Side-chain replacements in a nanobody against a small metal-binding protein

The surface covered by the starting nanobody combined a loop bearing proline and tryptophan with helical stretches of aliphatic, polar and charged residues. It belonged to a small metal-binding protein from unclassified Deltaproteobacteria. All structures and binding effects described here were computed rather than measured, and experiments might show otherwise.

Target sequence: MRKIFFLMTAFSLLILSAQPLWARCAPLIREGRELLGKTQASKADQDKAKGLLEEAQKNLDAGDHGSGVKNANAALDLLKKK

Starting nanobody sequence: QVQLQESGGGLVQAGGSLRLSCAASGNTSSIRYYGWYRQAPGKEREFVAGIGRREIYYADSVKGRFTISRDNAKNTVYLQMNSLKPEDTAVYYCAALAKGETDPYWGQGTQVTVSS

Predicted complex (target, then binder):
């Protein structure tokens, strides 16, 4: 079993408060990094999202999970924009 | 790299207690978070408890019965499980999340079986 990560979407996590914030933040960053490899978003949006994901990683490492989730979600919004 | 080894699982009667240990080795100074997860047969793996620098979290189903703690000098994390119920029967996995990473390291798991 390489890795089983029980993920809740950011929206679902607001409804189900049992999950720790660090468990929310890391999956969002990972999703954003995976989307960078296959997104149809513009180069400018990709660059901005990459910066937001880097900030989210710093937030996660430092224990600032609220900022981490906010920054990761902002990156995902850019990468999913049409 | 980080390696994790769980121990302390076993068979116990309902109402009993067990203490799980998770020994970390390798680049342990990079670890920011430890967690315990469990997976019962036919179910998805679920979060049990987590510990960071100053944060401790519990799943609602174990709150008040389980206690996570750590001994940094030994690079070991513990899960004290009290008032065990048959529903707690599962393989328990230790997880560690290192600085700069989003994918945890996992141990091999230790079986906990609670008989009625």
């Amino acid at each position: 079993m390489r890795k089983i990560f029980f993920l809740m979407t950011a929206f679902s996590l607001l409804i189900l408060s049992a999950q720790p914030l660090w468990a929310r933040c890391a999956p969002l960053i990972r999703e954003g990094r995976e989307l960078l490899g296959k997104t149809q978003a513009s180069k400018a949006d990709q660059d901005k999202a990459k910066g937001l994901l880097e900030e989210a990683q710093k937030n996660l490492d430092a224990g600032d999970h609220g900022s981490g989730v906010k920054n990761a979600n902002a990156a995902l919004d850019l990468l999913k924009k049409k | 790299q980080v390696q994790l080894q769980e121990s302390g699982g076993g068979l116990v009667q309902a109402g009993g207690s067990l203490r799980l240990s998770c020994a970390a080795s390798g680049n342990t100074s990079s670890i920011r978070y430890y967690g315990w997860y469990r997976q019962a047969p036919g179910k998805e793996r679920e979060f049990v408890a987590g510990i960071g620098r100053r944060e401790i979290y519990y799943a609602d189903s174990v709150k008040g019965r389980f206690t996570i703690s750590r001994d940094n000098a030994k690079n070991t994390v513990y899960l004290q499980m009290n008032s065990l119920k048959p529903e707690d029967t599962a393989v328990y996995y230790c997880a560690a999340l290192a600085k700069g990473e989003t994918d945890p390291y996992w141990g091999q798991g230790t079986q906990v079986t609670v008989s009625s």

Numbering ran sequentially along each chain, not by an antibody scheme. Of the binder's three recognition loops, CDR1 set Tyr33 against target Trp22, Leu60 and His65, CDR2 met target Pro20, and CDR3 ran along the helices. Each round was built on and compared with the best design so far, called the reference.

In round 1, carrying Gly50 to Tyr and Glu55 to Tyr in CDR2, the modelled complex appeared about as stable as the reference, and neither replacement was kept. Unlike the glycine, Tyr50 reached target Trp22 and hydrogen-bonded to His65, while Tyr55 only grazed target Gly63. The binder shifted, however, and its Tyr33 and Leu97 lost contact with Trp22, which may have cancelled any gain.

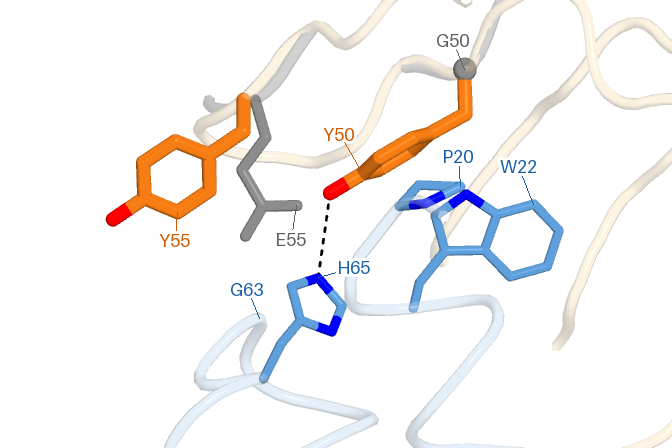
Gly50 to Tyr and Glu55 to Tyr near target Trp22, Gly63 and His65, with the old binder laid onto the new pose, old side chains gray, new ones orange and target residues blue. Dashes in these pictures mark polar contacts in a single prediction; the discussion ignores those that don't recur across predictions.

In round 2, once Gly100 to Tyr was introduced in CDR3, the nanobody became a far weaker predicted binder, and the variant was dropped. The Gly100 backbone had hydrogen-bonded to target Asp61, whereas the variant could not be placed reliably. Glycine allows close approaches and unusual backbone angles, either of which a tyrosine may have prevented.

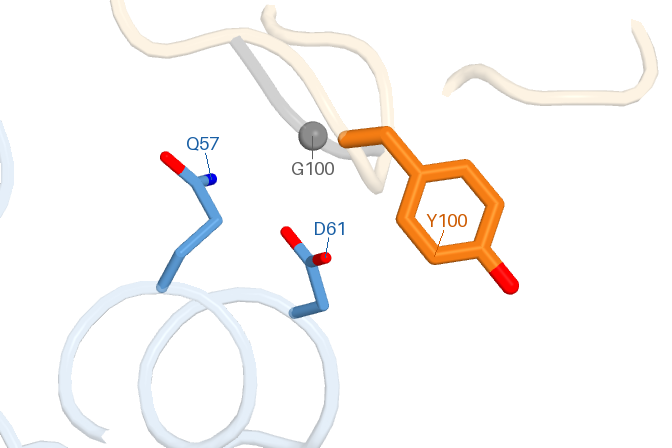
Gly100 to Tyr, laid onto the earlier pose, near target Gln57 and Asp61.

In round 3, with Gly50 to Ala and Tyr57 to Asn in CDR2, the predicted affinity rose sharply, and this design became the reference. Tyr57 had rested on target Pro20, whereas Asn57 hydrogen-bonded to the target's Gln19 backbone and lay against Leu21. Ala50 met Pro20 where glycine had made no lasting contact, and binder Phe47 and Glu55 gained contacts with target Ala18 and Leu21, respectively. The pair probably let the target loop settle more closely against the binder.

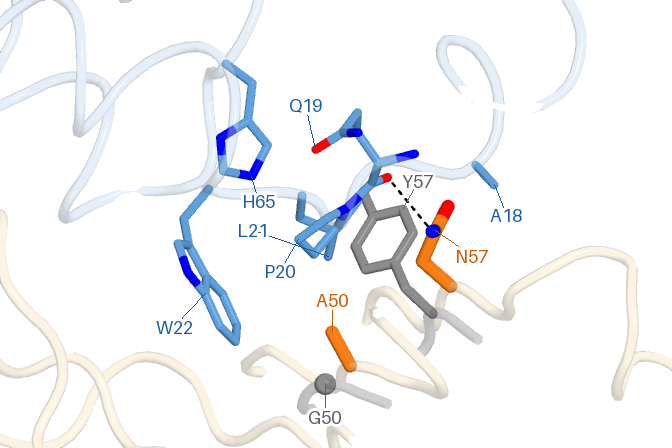
Tyr57 to Asn and Gly50 to Ala beside target Ala18, Gln19, Pro20 and Leu21.

In round 4, with Arg32 to Lys and Tyr34 to Lys in place in CDR1, the binder was predicted to underperform the reference by a wide margin and was set aside. Arg32 had lain against target Asp61 and Tyr34 had brushed target Trp22, but no dependable binding arrangement remained. Losing either the flat guanidinium group or an aromatic ring that supported the fold could have been responsible.

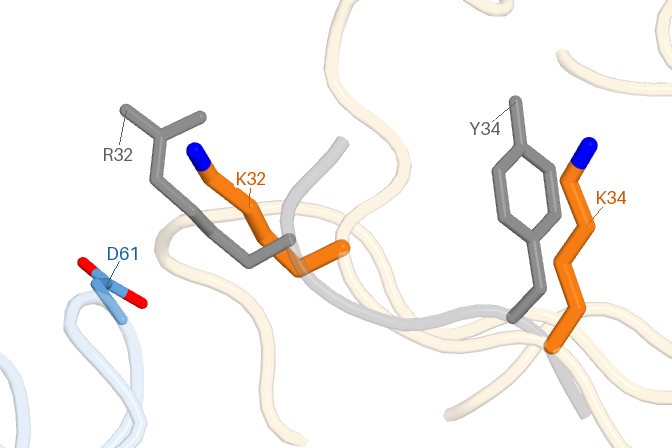
Arg32 to Lys and Tyr34 to Lys, with target Asp61.

In round 5, Tyr33 to His in CDR1 and Leu97 to Met in CDR3 made the design far inferior to the reference in predicted binding, and both were discarded. Tyr33 had contacted target Leu21, Trp22, Leu60 and His65, hydrogen-bonding to His65 and to the backbones of Leu60 and Gly63. Binder Leu97 had also touched Trp22 and Leu60. The variant's position was uncertain, perhaps because the shorter histidine could not span this network, although the flexible methionine may have contributed.

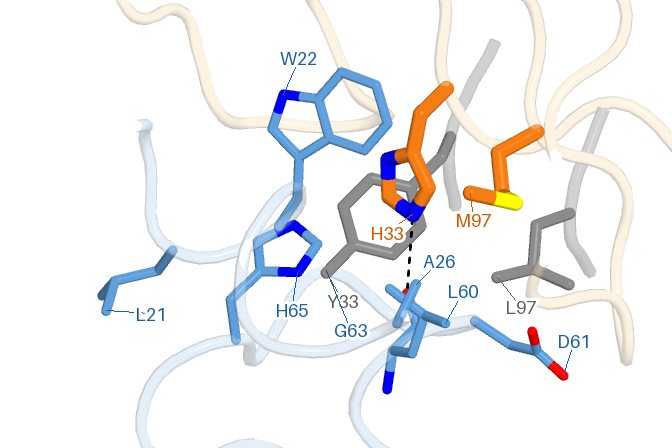
Tyr33 to His and Leu97 to Met among target Leu21, Trp22, Leu60 and His65.

In round 6, carrying Tyr33 to Met in CDR1 and Glu101 to Val in CDR3, the modelled complex appeared far less stable than the reference, which was retained. No trustworthy structure emerged. Methionine lacked the ring and hydroxyl that Tyr33 had offered the target. Glu101 had bonded to target Gln57 through its backbone, which a branched valine might have distorted, so either replacement could have caused the loss.

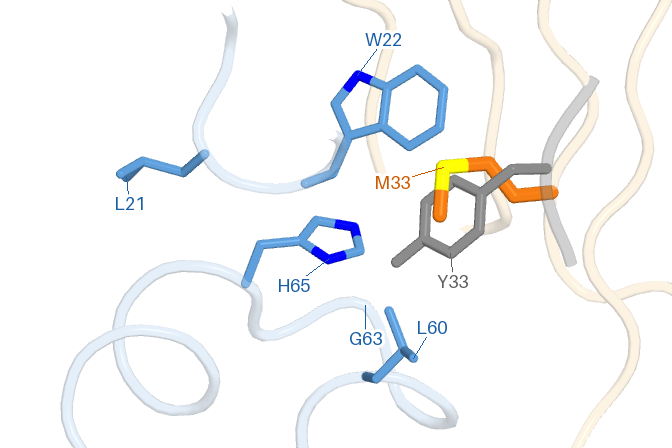
Tyr33 to Met among target Leu21, Trp22, Leu60, Gly63 and His65.

In round 7, once Ile56 to Thr in CDR2 and Thr102 to Val in CDR3 were introduced, the nanobody became a tighter predicted binder, and both were carried forward. Val102 kept the threonine's contacts with target Ala26 and Ile29 and its backbone hydrogen bond to Arg30. It also nestled against Arg30, while binder Asp103 lost its close packing there but kept a salt bridge. Position 56 had no lasting target contact before or after. A methyl in place of a hydroxyl at 102 plausibly suited this nonpolar patch, though it was not tested alone.

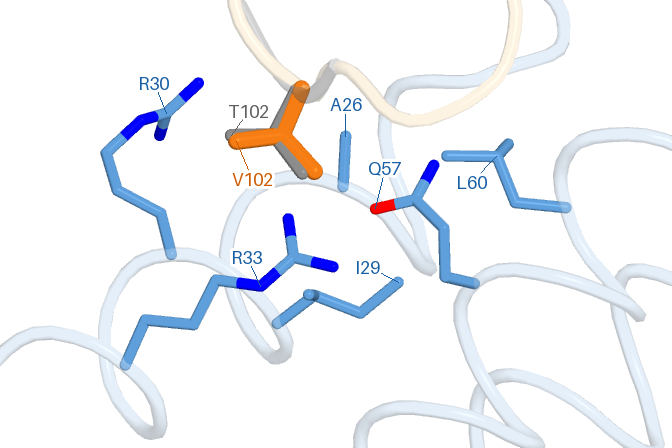
Thr102 to Val beside target Ala26, Ile29 and Arg30.

In round 8, with Ala50 to Gly and Asn57 to Asp in CDR2, the predicted affinity fell, and the reference stood. Gly50 gave up the alanine's contacts with target Pro20 and Leu21. Asp57 leaned on target Pro20, without the asparagine's Leu21 contact or its hydrogen bond to the Gln19 backbone. Either loss could have loosened the hold on the loop.

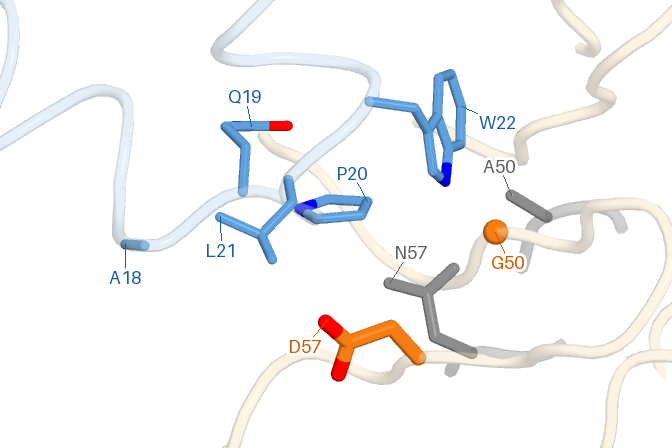
Asn57 to Asp and Ala50 to Gly beside target Gln19, Pro20 and Leu21.

In round 9, with Arg53 to Lys in place in CDR2, the binder was predicted to roughly match the reference, and the replacement was not adopted. Neither side chain engaged the target consistently, and both were positively charged, which probably explained the indifference.

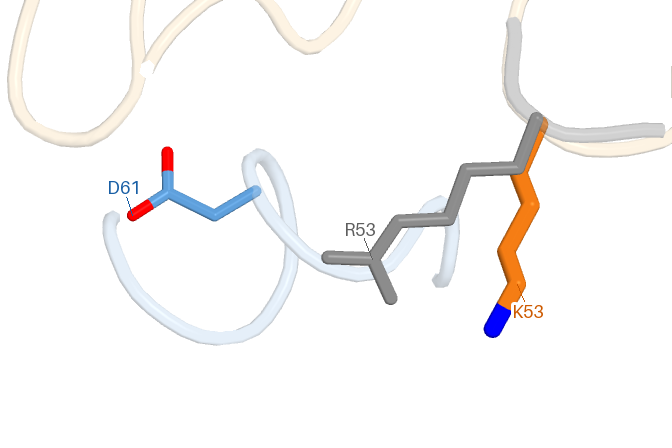
Arg53 to Lys, with target Asp61.

In round 10, Asn57 to Gln in CDR2 and Ala98 to Tyr in CDR3 made the design inferior to the reference in predicted binding, and neither was kept. Gln57 rested on target Pro20 instead of bonding to Gln19, and Tyr98 lost the alanine's faint contact with target Asp61. Binder Arg32 gained a hydrogen bond to the Asp61 backbone, but Tyr33 lost its bond to target Gly63, and Phe47 parted from target Ala18 and Gln19. The longer amide may have fitted the loop poorly, though the added tyrosine could also have mattered.

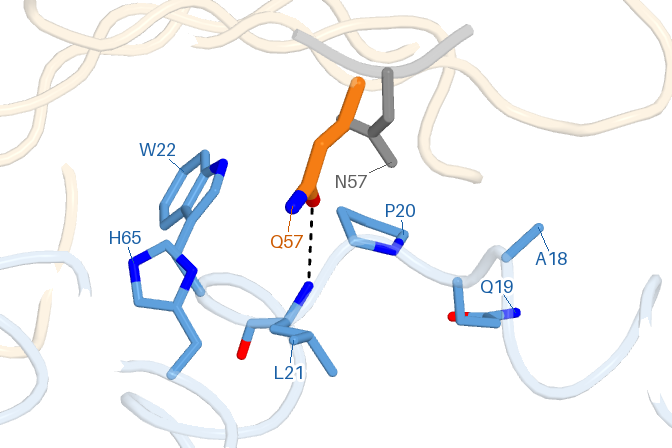
Asn57 to Gln beside target Ala18, Gln19, Pro20 and Leu21.

In round 11, carrying Leu97 to Glu and Asp103 to Ser in CDR3, the modelled complex appeared far less stable than the reference, and the pair was rejected. Leu97 had lain against target Trp22, and Asp103 had formed the salt bridge with target Arg30. The variant found no well-defined position, plausibly because it put a charge in a hydrophobic site while removing an ion pair.

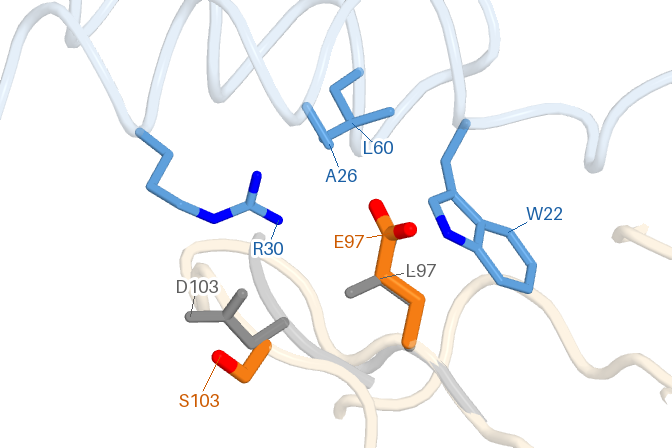
Leu97 to Glu and Asp103 to Ser, laid onto the earlier pose, near target Trp22, Arg30 and Leu60.

In round 12, once Tyr34 to Arg in CDR1 and Asp103 to Trp in CDR3 were introduced, the nanobody became a much weaker predicted binder, and both were dropped. Trp103 lay against target Arg30 but could not preserve the salt bridge. Arg34 lost the tyrosine's light touch on target Trp22, and binder Ala50 separated from target Pro20. The missing charge pair was a plausible cause, as was a disturbance of CDR1.

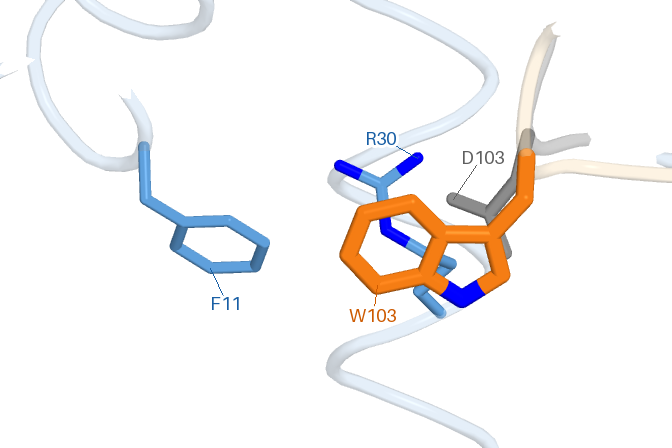
Asp103 to Trp near target Phe11 and Arg30, with the old binder laid onto the new pose.

In round 13, with Pro104 to Leu in CDR3, the predicted affinity rose, and the variant became the reference. Proline had only skimmed target Trp22, whereas leucine settled against it. Fuller hydrophobic cover of the tryptophan presumably outweighed the loss of contact between binder Ala50 and target Pro20, and a freer backbone may also have helped.

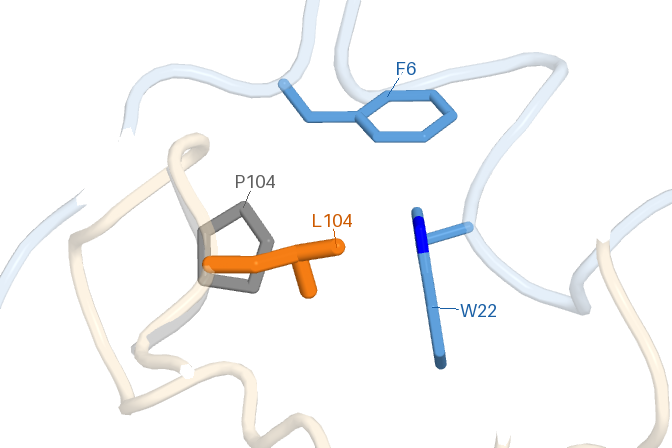
Pro104 to Leu near target Phe6 and Trp22, with the old binder laid onto the new pose.

In round 14, with Asn57 to Asp alone in place in CDR2, the binder was predicted to underperform the reference, so asparagine stayed. Asp57 still touched target Leu21 but lost the hydrogen bond to the Gln19 backbone, and a contact gained between binder Leu97 and target Leu60 did not compensate. Aspartate matches asparagine in size but lacks its amide donor, suggesting that this site favored donation to a backbone carbonyl, disfavored a charge, or both.

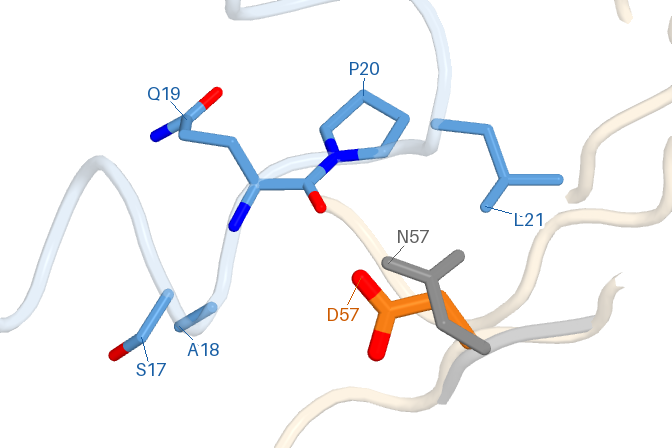
Asn57 to Asp beside target Gln19, Pro20 and Leu21.

In round 15, Ala50 to Gly in CDR2 left the design about on par with the reference in predicted binding, and alanine was retained. Ala50 had contacted target Leu21 and Trp22, while glycine scarcely reached Leu21. The methyl therefore seemed dispensable in this background, which pointed to position 57 as the likelier driver in rounds 3 and 8.

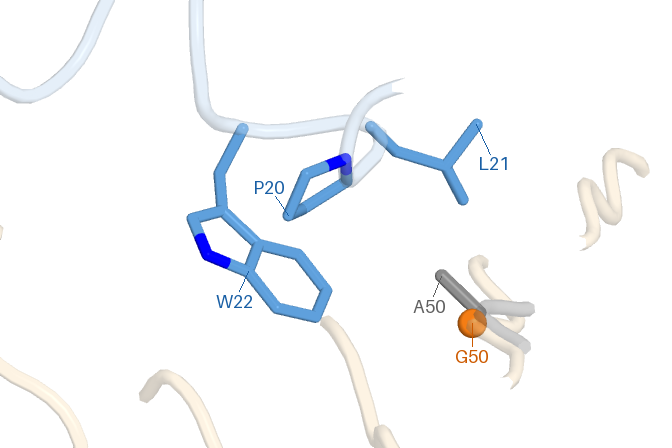
Ala50 to Gly beside target Pro20, Leu21 and Trp22.

In round 16, carrying Tyr58 to Thr in CDR2 and Gly100 to Ser in CDR3, the modelled complex appeared far less stable than the reference, and neither was adopted. Tyr58 had only grazed target Ala18, while the Gly100 backbone had bonded to target Asp61. The variant's placement was unreliable. Together with round 2, this suggested that even a small side chain fitted badly at 100, although a structural role for Tyr58 was not excluded.

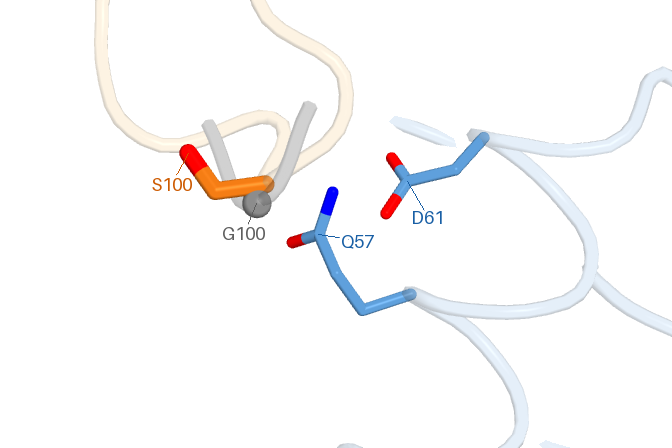
Gly100 to Ser, laid onto the earlier pose, near target Gln57 and Asp61.

In round 17, once Tyr33 to Phe and Gly35 to Arg were introduced in CDR1, the nanobody became a far weaker predicted binder, and the reference stood. No credible binding geometry was found. Phenylalanine kept the ring but lacked the hydroxyl that probably supplied the hydrogen bonds to target Leu60 and His65. Gly35 had been just within reach of target Trp22, so a bulky, charged arginine there could equally have disrupted the interface.

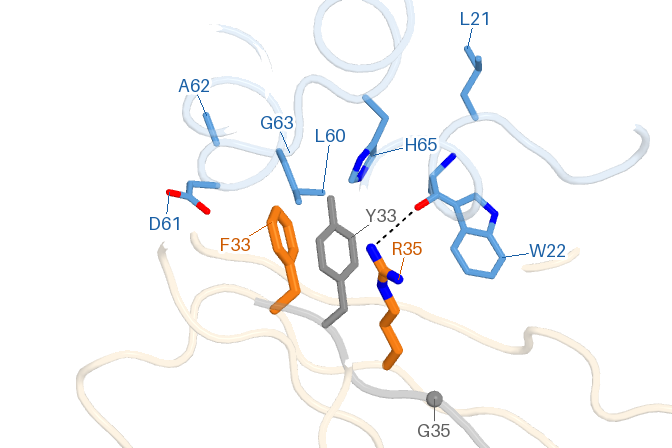
Tyr33 to Phe and Gly35 to Arg among target Leu21, Trp22, Leu60 and His65.

In round 18, with Leu97 to Tyr in CDR3, the predicted affinity fell steeply, and leucine was kept. Tyr97 hydrogen-bonded to target Gln57 and Asp61 and touched Leu60, but gave up the leucine's contact with Trp22. Binder Glu55 also lost a hydrogen bond to target His65. The new polar bonds, which must compete with water, apparently did not repay these losses.

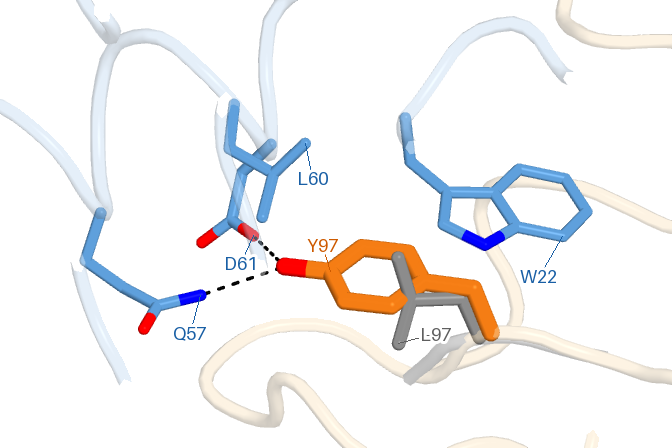
Leu97 to Tyr among target Trp22, Gln57, Leu60 and Asp61.

The best design overall came from round 13 and combined Gly50 to Ala, Ile56 to Thr, Tyr57 to Asn, Thr102 to Val and Pro104 to Leu. It was predicted to bind far better than the starting nanobody, with a confidently modelled interface.

Final nanobody sequence: QVQLQESGGGLVQAGGSLRLSCAASGNTSSIRYYGWYRQAPGKEREFVAAIGRRETNYADSVKGRFTISRDNAKNTVYLQMNSLKPEDTAVYYCAALAKGEVDLYWGQGTQVTVSS

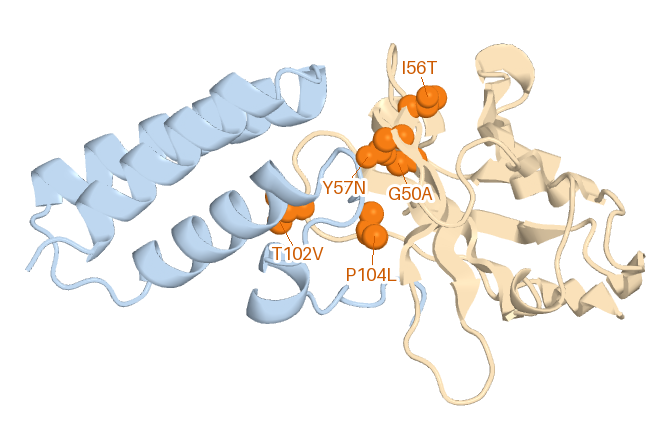
The whole final complex, with the target pale blue, the binder pale orange and side chains that differ from the start as orange spheres.

Overall, the predictions favored a binder that surrounded target Trp22 with hydrophobic side chains, namely Tyr33, Leu97 and Leu104, joined by framework Tyr37. Along the target loop, they favored the short, neutral amide of Asn57 bonding to the Gln19 backbone, with binder Phe47 covering target Ala18 through Pro20. On the helices, the preferred binder set Gly100 against target Asp61, a small nonpolar Val102 against target Ala26 and Ile29, and an acidic Asp103 against target Arg30. Binder positions 50, 53 and 55 appeared more tolerant. The clearest things to avoid were tyrosine at 97 or 100 and aspartate at 57, each tested alone. Every variant that replaced binder Tyr33, Tyr34 or Asp103 was also strongly disfavored, though always alongside a second replacement.